The nanobody in this tutorial covers a sheet of strands on the small ribosomal subunit protein uS11. The surface mixes greasy and aromatic side chains with polar ones, and is edged by loops bearing asparagines and an arginine. Nothing here has been made or tested, so every structure and binding effect is a computed prediction.

Target: MISRLILHVLCTHNNTILSLTNYKGMILDWCSSGRSGFKCAKKSSTYAYQISTERICRKITSLGFKSIDVKIKGLGSGRDIVTRTILNMGISISSLSDITPTPHNGCRPKKKRRT

Starting nanobody: QVQLVESGGGLVQAGGSLRLSCAASRSSVRILKMGWYRQAPGKQRELVADITSDGITNYADSVKGRFTIARDNAKNTAYLQMNSLKPEDTAVYYCNAIYLLYDLNELWGQGTQVTVSS

Co-folded model of the target and the binder:
Amino acid sequence: MISRLILHVLCTHNNTILSLTNYKGMILDWCSSGRSGFKCAKKSSTYAYQISTERICRKITSLGFKSIDVKIKGLGSGRDIVTRTILNMGISISSLSDITPTPHNGCRPKKKRRT
Amino acid sequence: QVQLVESGGGLVQAGGSLRLSCAASRSSVRILKMGWYRQAPGKQRELVADITSDGITNYADSVKGRFTIARDNAKNTAYLQMNSLKPEDTAVYYCNAIYLLYDLNELWGQGTQVTVSS
């Protein structure tokens, strides 16, 4: 039934959001900096990224998956922490996409950034 | 495309109340978190309050006990009840939403002026 999972990661100045879905877009679990129920999310947010990612990884493992696709959007330091935490939890990444939009300033658009 | 429709701002005397509303233009979109930030002239934009789809609220210390956030998930609408308003609450209030449509997105409203006269 479920063939593959997608982890959506949004890193903004104000939010760190992780949402786990199937390919049909059904949300299976999600987490934000404040929702994890741990010590308060602080300005650095390194610990919040790690704790939130670990929770989502436990859900992935409980569903019997060993690999996922990851889509990352946003400007933030959390992308390396999220990726490393996934791998440390024994989950491989089948694809990694950086879908961060490039801001327009009235000039010609440039190629999308790839990771 | 999803848009946020804001309403409810204006001019009010100190001690008065206002209610802000923010509705997403598509009711079928899963809105994971909604809330308000505010920005006074010469200051950085700051969180006021937000609420998750499962009802978890978060408030800035400066508004705790005076402001209440709620949401109607069926309408993808959030409400901010602002009581006991102070001149220090004067700012532009921006609705913010985190939603999933193909990928995760952050969306900002145009902003609503709230002015509290002394």
């Amino acid at each position: 039934m479920i063939s593959r999972l997608i982890l959506h990661v949004l890193c903004t100045h104000n939010n760190t959001i992780l949402s786990l879905t199937n390919y049909k877009g059904m949300i299976l679990d999600w987490c934000s900096s404040g929702r994890s129920g741990f010590k308060c999310a602080k300005k650095s947010s390194t610990y919040a990224y790690q704790i939130s990612t670990e929770r989502i990884c436990r859900k992935i493992t409980s569903l019997g998956f060993k690999s996922i696709d990851v889509k990352i959007k946003g400007l933030g330091s959390g992308r390396d922490i999220v990726t490393r935490t996934i791998l440390n939890m024994g989950i491989s990444i089948s694809s990694l996409s950086d879908i961060t939009p490039t801001p327009h300033n009235g000039c010609r658009p440039k190629k999308k950034r790839r990771t | 495309q999803v848009q946020l429709v804001e309403s409810g701002g204006g001019l009010v005397q100190a001690g008065g109340s206002l209610r802000l509303s923010c509705a997403a233009s598509r009711s079928s979109v899963r809105i994971l978190k909604m809330g308000w930030y505010r920005q006074a002239p010469g200051k950085q934009r700051e969180l006021v309050a937000d609420i998750t789809s499962d009802g978890i609220t978060n408030y800035a210390d400066s508004v705790k006990g005076r402001f209440t956030i709620a949401r109607d998930n069926a309408k993808n609408t959030a409400y901010l009840q602002m009581n006991s308003l102070k001149p220090e609450d004067t700012a532009v209030y921006y609705c913010n939403a985190i939603y999933l449509l193909y990928d995760l997105n952050e969306l900002w409203g145009q902003g609503t002026q709230v002015t509290v006269s002394s």

Residues are numbered sequentially along each chain, not by an antibody scheme. Edits always belong to the binder, and each variant is built on and compared with the running best.

Q: L100F changes a CDR3 leucine that rests on the target's H8 and I27. Does predicted binding drop?

A: No, it climbs, and this becomes the running best. The phenylalanine keeps those contacts and adds the target's T21, probably because a broad ring covers more of the sheet.

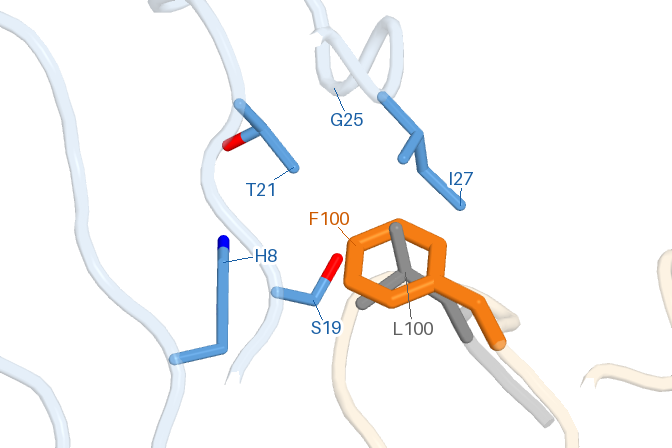
L100F beside target H8, T21 and I27, with the old side chain gray, the new one orange and target residues blue. These views use one predicted model apiece and draw its polar contacts as dashes; some don't hold up in repeat predictions, and the text doesn't count them.

Q: In R30Y/L32Y/I98L, CDR1's R30 and L32 start against the target's I27 and W30 respectively, and CDR3's I98 against its L10 and I17. Is the prediction better, worse or a tie?

A: Better, and all three edits are carried forward. Binder Y30 stays on target I27 and hydrogen-bonds to W30. Binder Y32 spreads over target I17, S19, I27 and W30, hydrogen-bonding to S19, while L98 meets target N15 and I17. Tyrosine plausibly suits this mixed polar and greasy patch, though no edit can be credited alone.

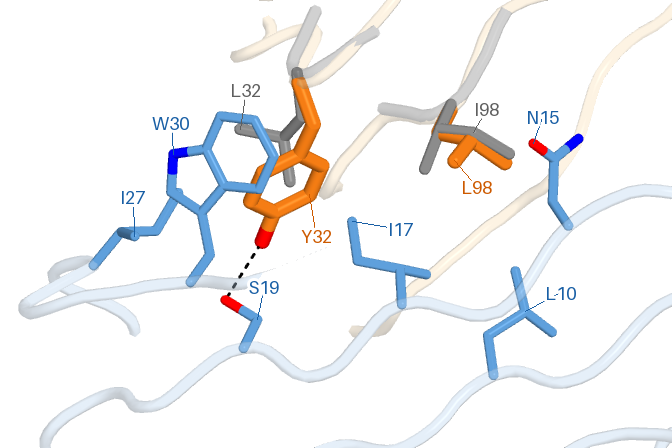
L32Y and I98L among target N15, I17, S19, I27 and W30.

Q: V29I/S53D/L104M alters CDR1's V29, which has no lasting contact, and CDR2's S53, which grazes target W30. CDR3's L104 lies across target H8, V9, L10, I17 and S19, its backbone hydrogen-bonded to K73. Is stronger binding predicted?

A: No, it appears far weaker. No reliable pose emerges, so contacts cannot identify the cause.

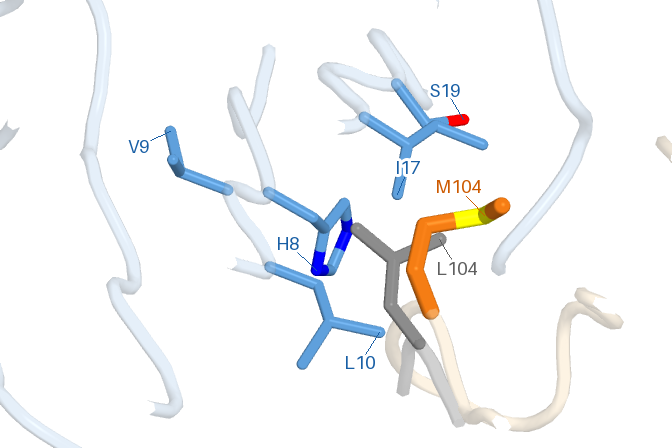
L104M overlaid on the earlier pose, near target H8, V9, L10, I17 and S19.

Q: S28D replaces a CDR1 serine that makes no consistent contact with the target. Does modelled binding fall?

A: No, it holds about steady, and the edit is not kept. The aspartate also finds no partner, which probably explains the indifference.

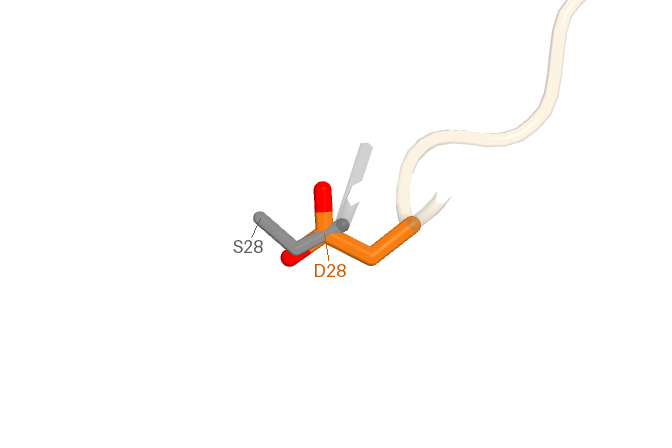
S28D, with no target residue near enough to draw.

Q: S53D/I56R/L104M changes the serine brushing target W30, a CDR2 isoleucine brushing target R35, and the leucine spanning the strands. Better, worse or tied in the prediction?

A: Far worse, with no trustworthy pose. An arginine near the target's R35 could be repelled, but the edits shared with V29I/S53D/L104M are also suspects.

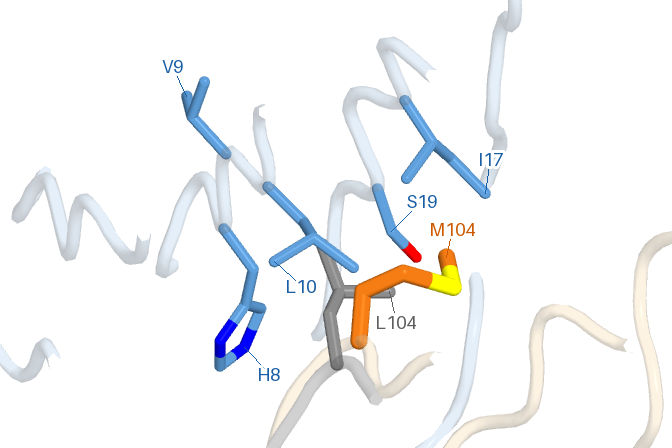
L104M superimposed on the earlier pose, with target H8, L10, I17 and S19.

Q: S53D now stands alone, replacing that light contact with target W30. Is the variant expected to bind more strongly?

A: No, it appears much weaker and has no dependable pose. This edit could account for both earlier losses. A charge may be hard to accommodate beside the tryptophan with the binder seated as it is.

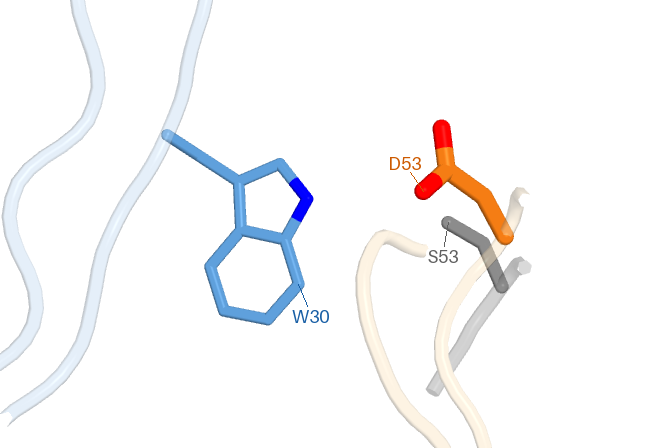
S53D next to target W30.

Q: T52I swaps a CDR2 threonine that leans on target W30. Does computed binding drop?

A: Yes, sharply. The isoleucine still touches the tryptophan, but binder Y30 loses its hydrogen bond to it, binder D54 its salt bridge to target R35, and binder W108 its contact with target N14. The larger, nonpolar side chain may nudge its neighbours out of place.

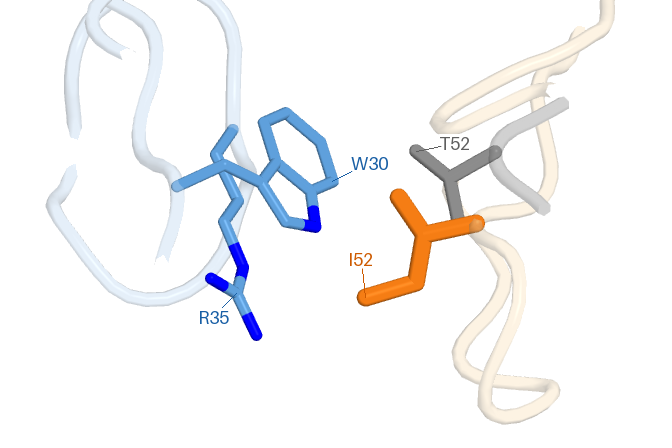
T52I with target W30 and R35.

Q: K33I/S53D/L104M removes a CDR1 lysine hydrogen-bonded to target N15, along with the serine near target W30 and the leucine on the strands. Is the forecast better, worse or a tie?

A: About a tie, so the running best stands. The binder shifts: I33 meets target W30 and G37, D53 hydrogen-bonds to target W30 and pairs with K39, and M104 keeps the leucine's contacts. Lost are the links from binder Y30, Y32 and D54 to target W30 (the hydrogen bond), I17 and R35 respectively. The new seating, perhaps enabled by I33, seems to make the aspartate tolerable.

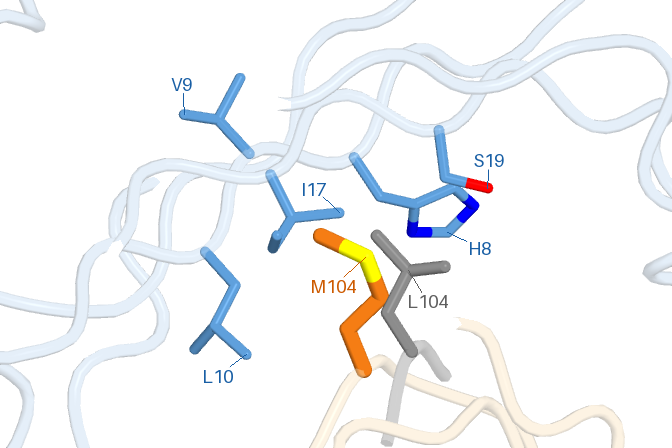
L104M against target H8, V9, L10, I17 and S19.

Q: Y32N replaces the tyrosine that covers target I17, S19, I27 and W30 and hydrogen-bonds to S19. Is tighter binding predicted?

A: No, it appears far weaker, and no convincing pose is found. Asparagine can form hydrogen bonds but probably lacks the ring's reach and packing surface.

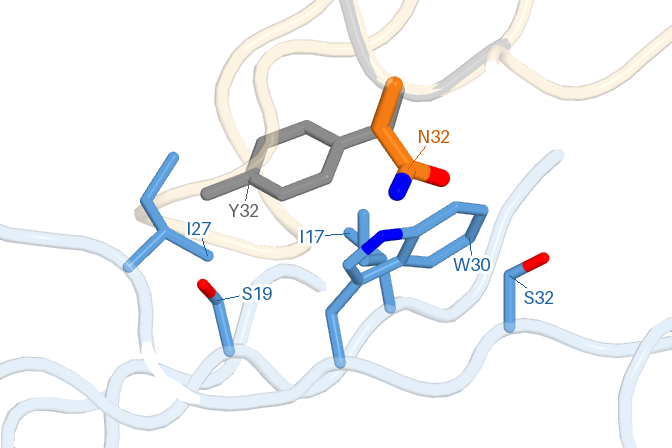
Y32N laid onto the earlier pose, among target I17, S19, I27 and W30.

Q: Y32K/F100I/D103R changes that same tyrosine, the phenylalanine on target H8, T21, G25 and I27, and a CDR3 aspartate that pairs with target K73 and touches I99. Does predicted binding decline?

A: Yes, steeply, leaving no reliable pose. Losing both rings and placing a positive charge near the target's K73 could each do harm.

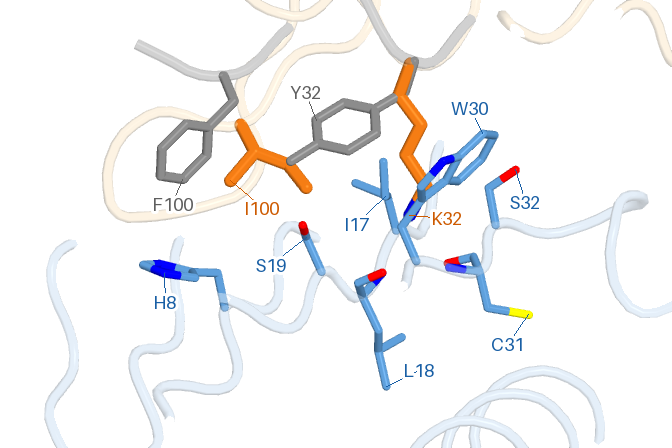
Y32K and F100I overlaid on the earlier pose, near target H8, I17, S19 and W30.

Q: L98I/N105Y/E106Y lies wholly in CDR3. L98 touches target N15 and I17, N105 hydrogen-bonds to target K73, and E106 to target T12 and N15. Better, worse or tied, as modelled?

A: Far worse, without a credible pose. The bulky tyrosines may disrupt those polar contacts, though the edits cannot be separated here.

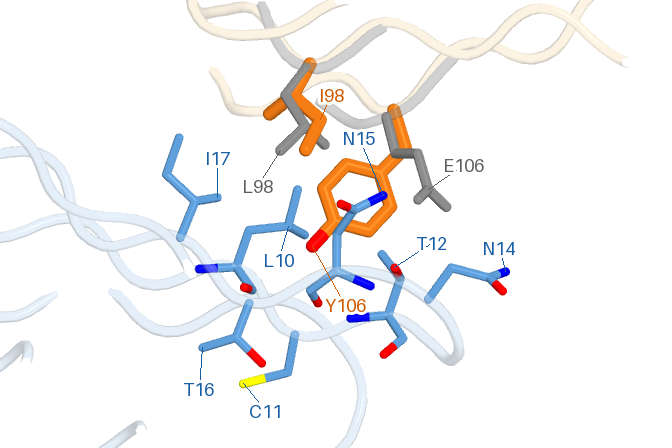
E106Y and L98I superimposed on the earlier pose, with target L10, T12, N15 and I17.

Q: K33I/L98I/L104M replaces the lysine bonded to target N15, the leucine on target N15 and I17, and the leucine spanning the strands. Is it predicted to bind more strongly?

A: Yes, it appears stronger and becomes the running best. In a shifted pose, I33 rests on target W30, I98 on target I17, and M104 retains its predecessor's contacts. Binder D54 loses its salt bridge to target R35, while N96 and E106 lose hydrogen bonds to target N15 and T12 respectively. Nonpolar packing may outweigh these losses, but the credit belongs to the set.

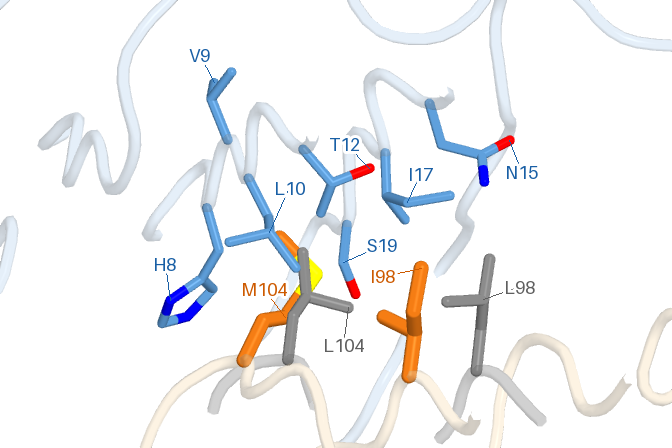
L104M and L98I beside target H8, L10, I17 and S19.

Q: Y32M/D103E/M104W alters the tyrosine on target S19, I27 and W30, the aspartate paired with target K73, and the methionine on the strands. Does expected binding drop?

A: Yes, heavily, and the pose becomes uncertain. Tryptophan may be too bulky for the methionine's place, though losing the tyrosine could be enough.

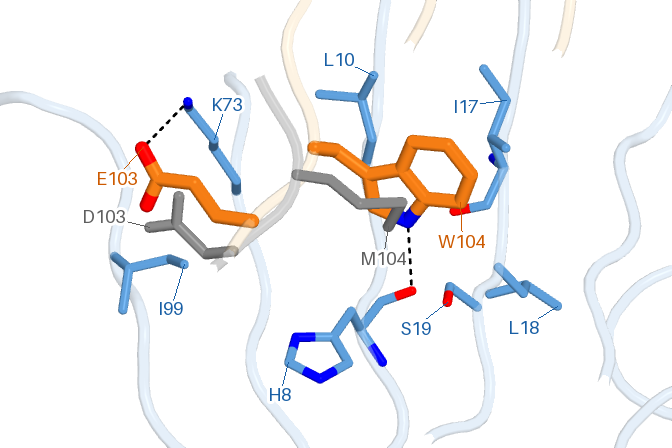
M104W and D103E near target H8, L10, I17, K73 and I99.

Q: Y32I/N58A/E106T changes that tyrosine, a CDR2 asparagine skimming target R35 and S36, and the glutamate resting on target T12. Is the prediction better, worse or a tie?

A: Far worse. Binder I32 keeps target I27 and W30 but loses S19. A58 touches target S36, T106 only grazes target L10 and T12, and framework Y37 leaves target N14. The missing tyrosine is a likely contributor, given the outcome of Y32N.

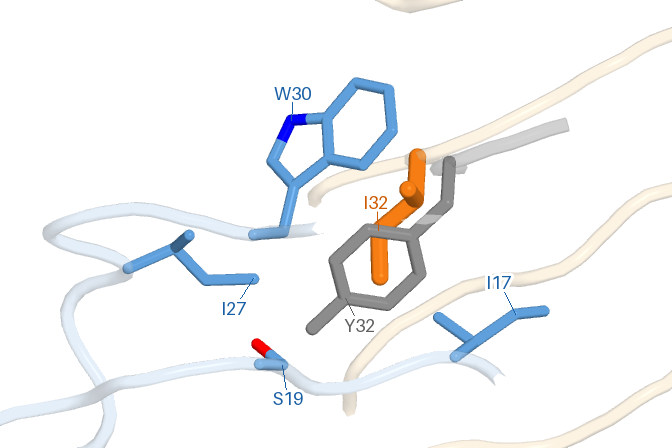
Y32I with target I17, S19, I27 and W30.

Q: Y30F removes the hydroxyl from a tyrosine that lies against target I27 and W30 and hydrogen-bonds to the latter. Is stronger binding predicted?

A: No, it appears comparable, and the tyrosine stays. Phenylalanine keeps the packing without the hydrogen bond, suggesting that this bond adds little.

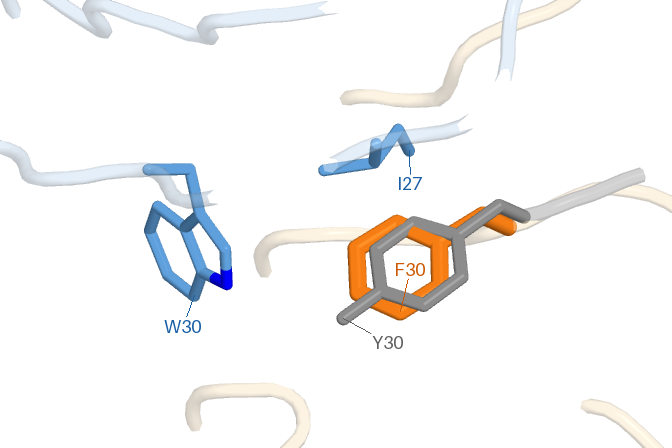
Y30F against target I27 and W30.

Q: E106Y on its own replaces the glutamate lying against target T12. Does computed binding fall?

A: Yes, it drops, and the edit is discarded. The tyrosine leaves target T12 and only brushes L10, so the ring apparently fits this edge poorly.

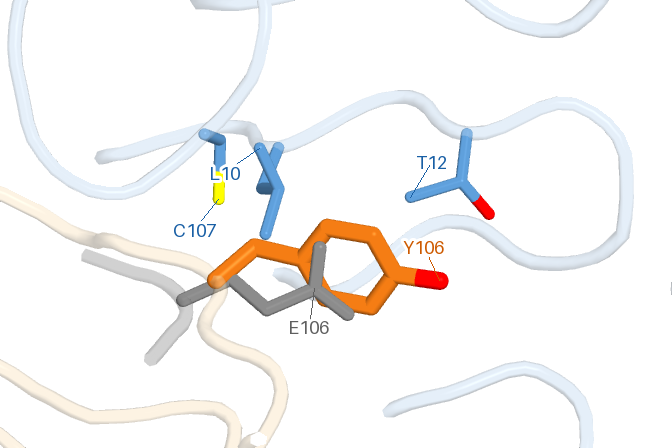
E106Y near target L10 and T12.

The best design overall is the one reached with K33I/L98I/L104M. Position 98 having returned to isoleucine, it differs from the start by R30Y/L32Y/K33I/L100F/L104M. It is predicted to bind far better than the start, with a confidently modelled interface.

Final nanobody: QVQLVESGGGLVQAGGSLRLSCAASRSSVYIYIMGWYRQAPGKQRELVADITSDGITNYADSVKGRFTIARDNAKNTAYLQMNSLKPEDTAVYYCNAIYFLYDMNELWGQGTQVTVSS

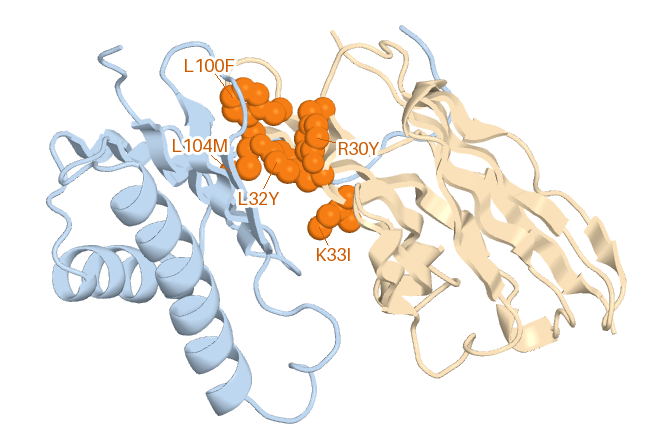
The final complex, with the target pale blue, the binder pale orange and side chains that differ from the start as orange spheres.

For this target, the predictions favor aromatic and nonpolar cover across the sheet. In the binder's CDR1, that means tyrosine at 32, reaching target S19, I27 and W30, either tyrosine or phenylalanine at 30, and, alongside its companion edits, isoleucine at 33. In CDR3, they favor phenylalanine at 100 over target H8, T21 and I27, with aliphatic side chains at 98 and 104 on the strands around target I17.

Polar residues complete the modelled interface: binder D103 and N105 hold target K73, Y37 meets target N14, D50 pairs with target R35, and E106 rests on target T12. The predictions argue against giving up the binder's Y32, and against isoleucine at 52, tyrosine at 106 and aspartate at 53, the last tolerated only in a shifted pose.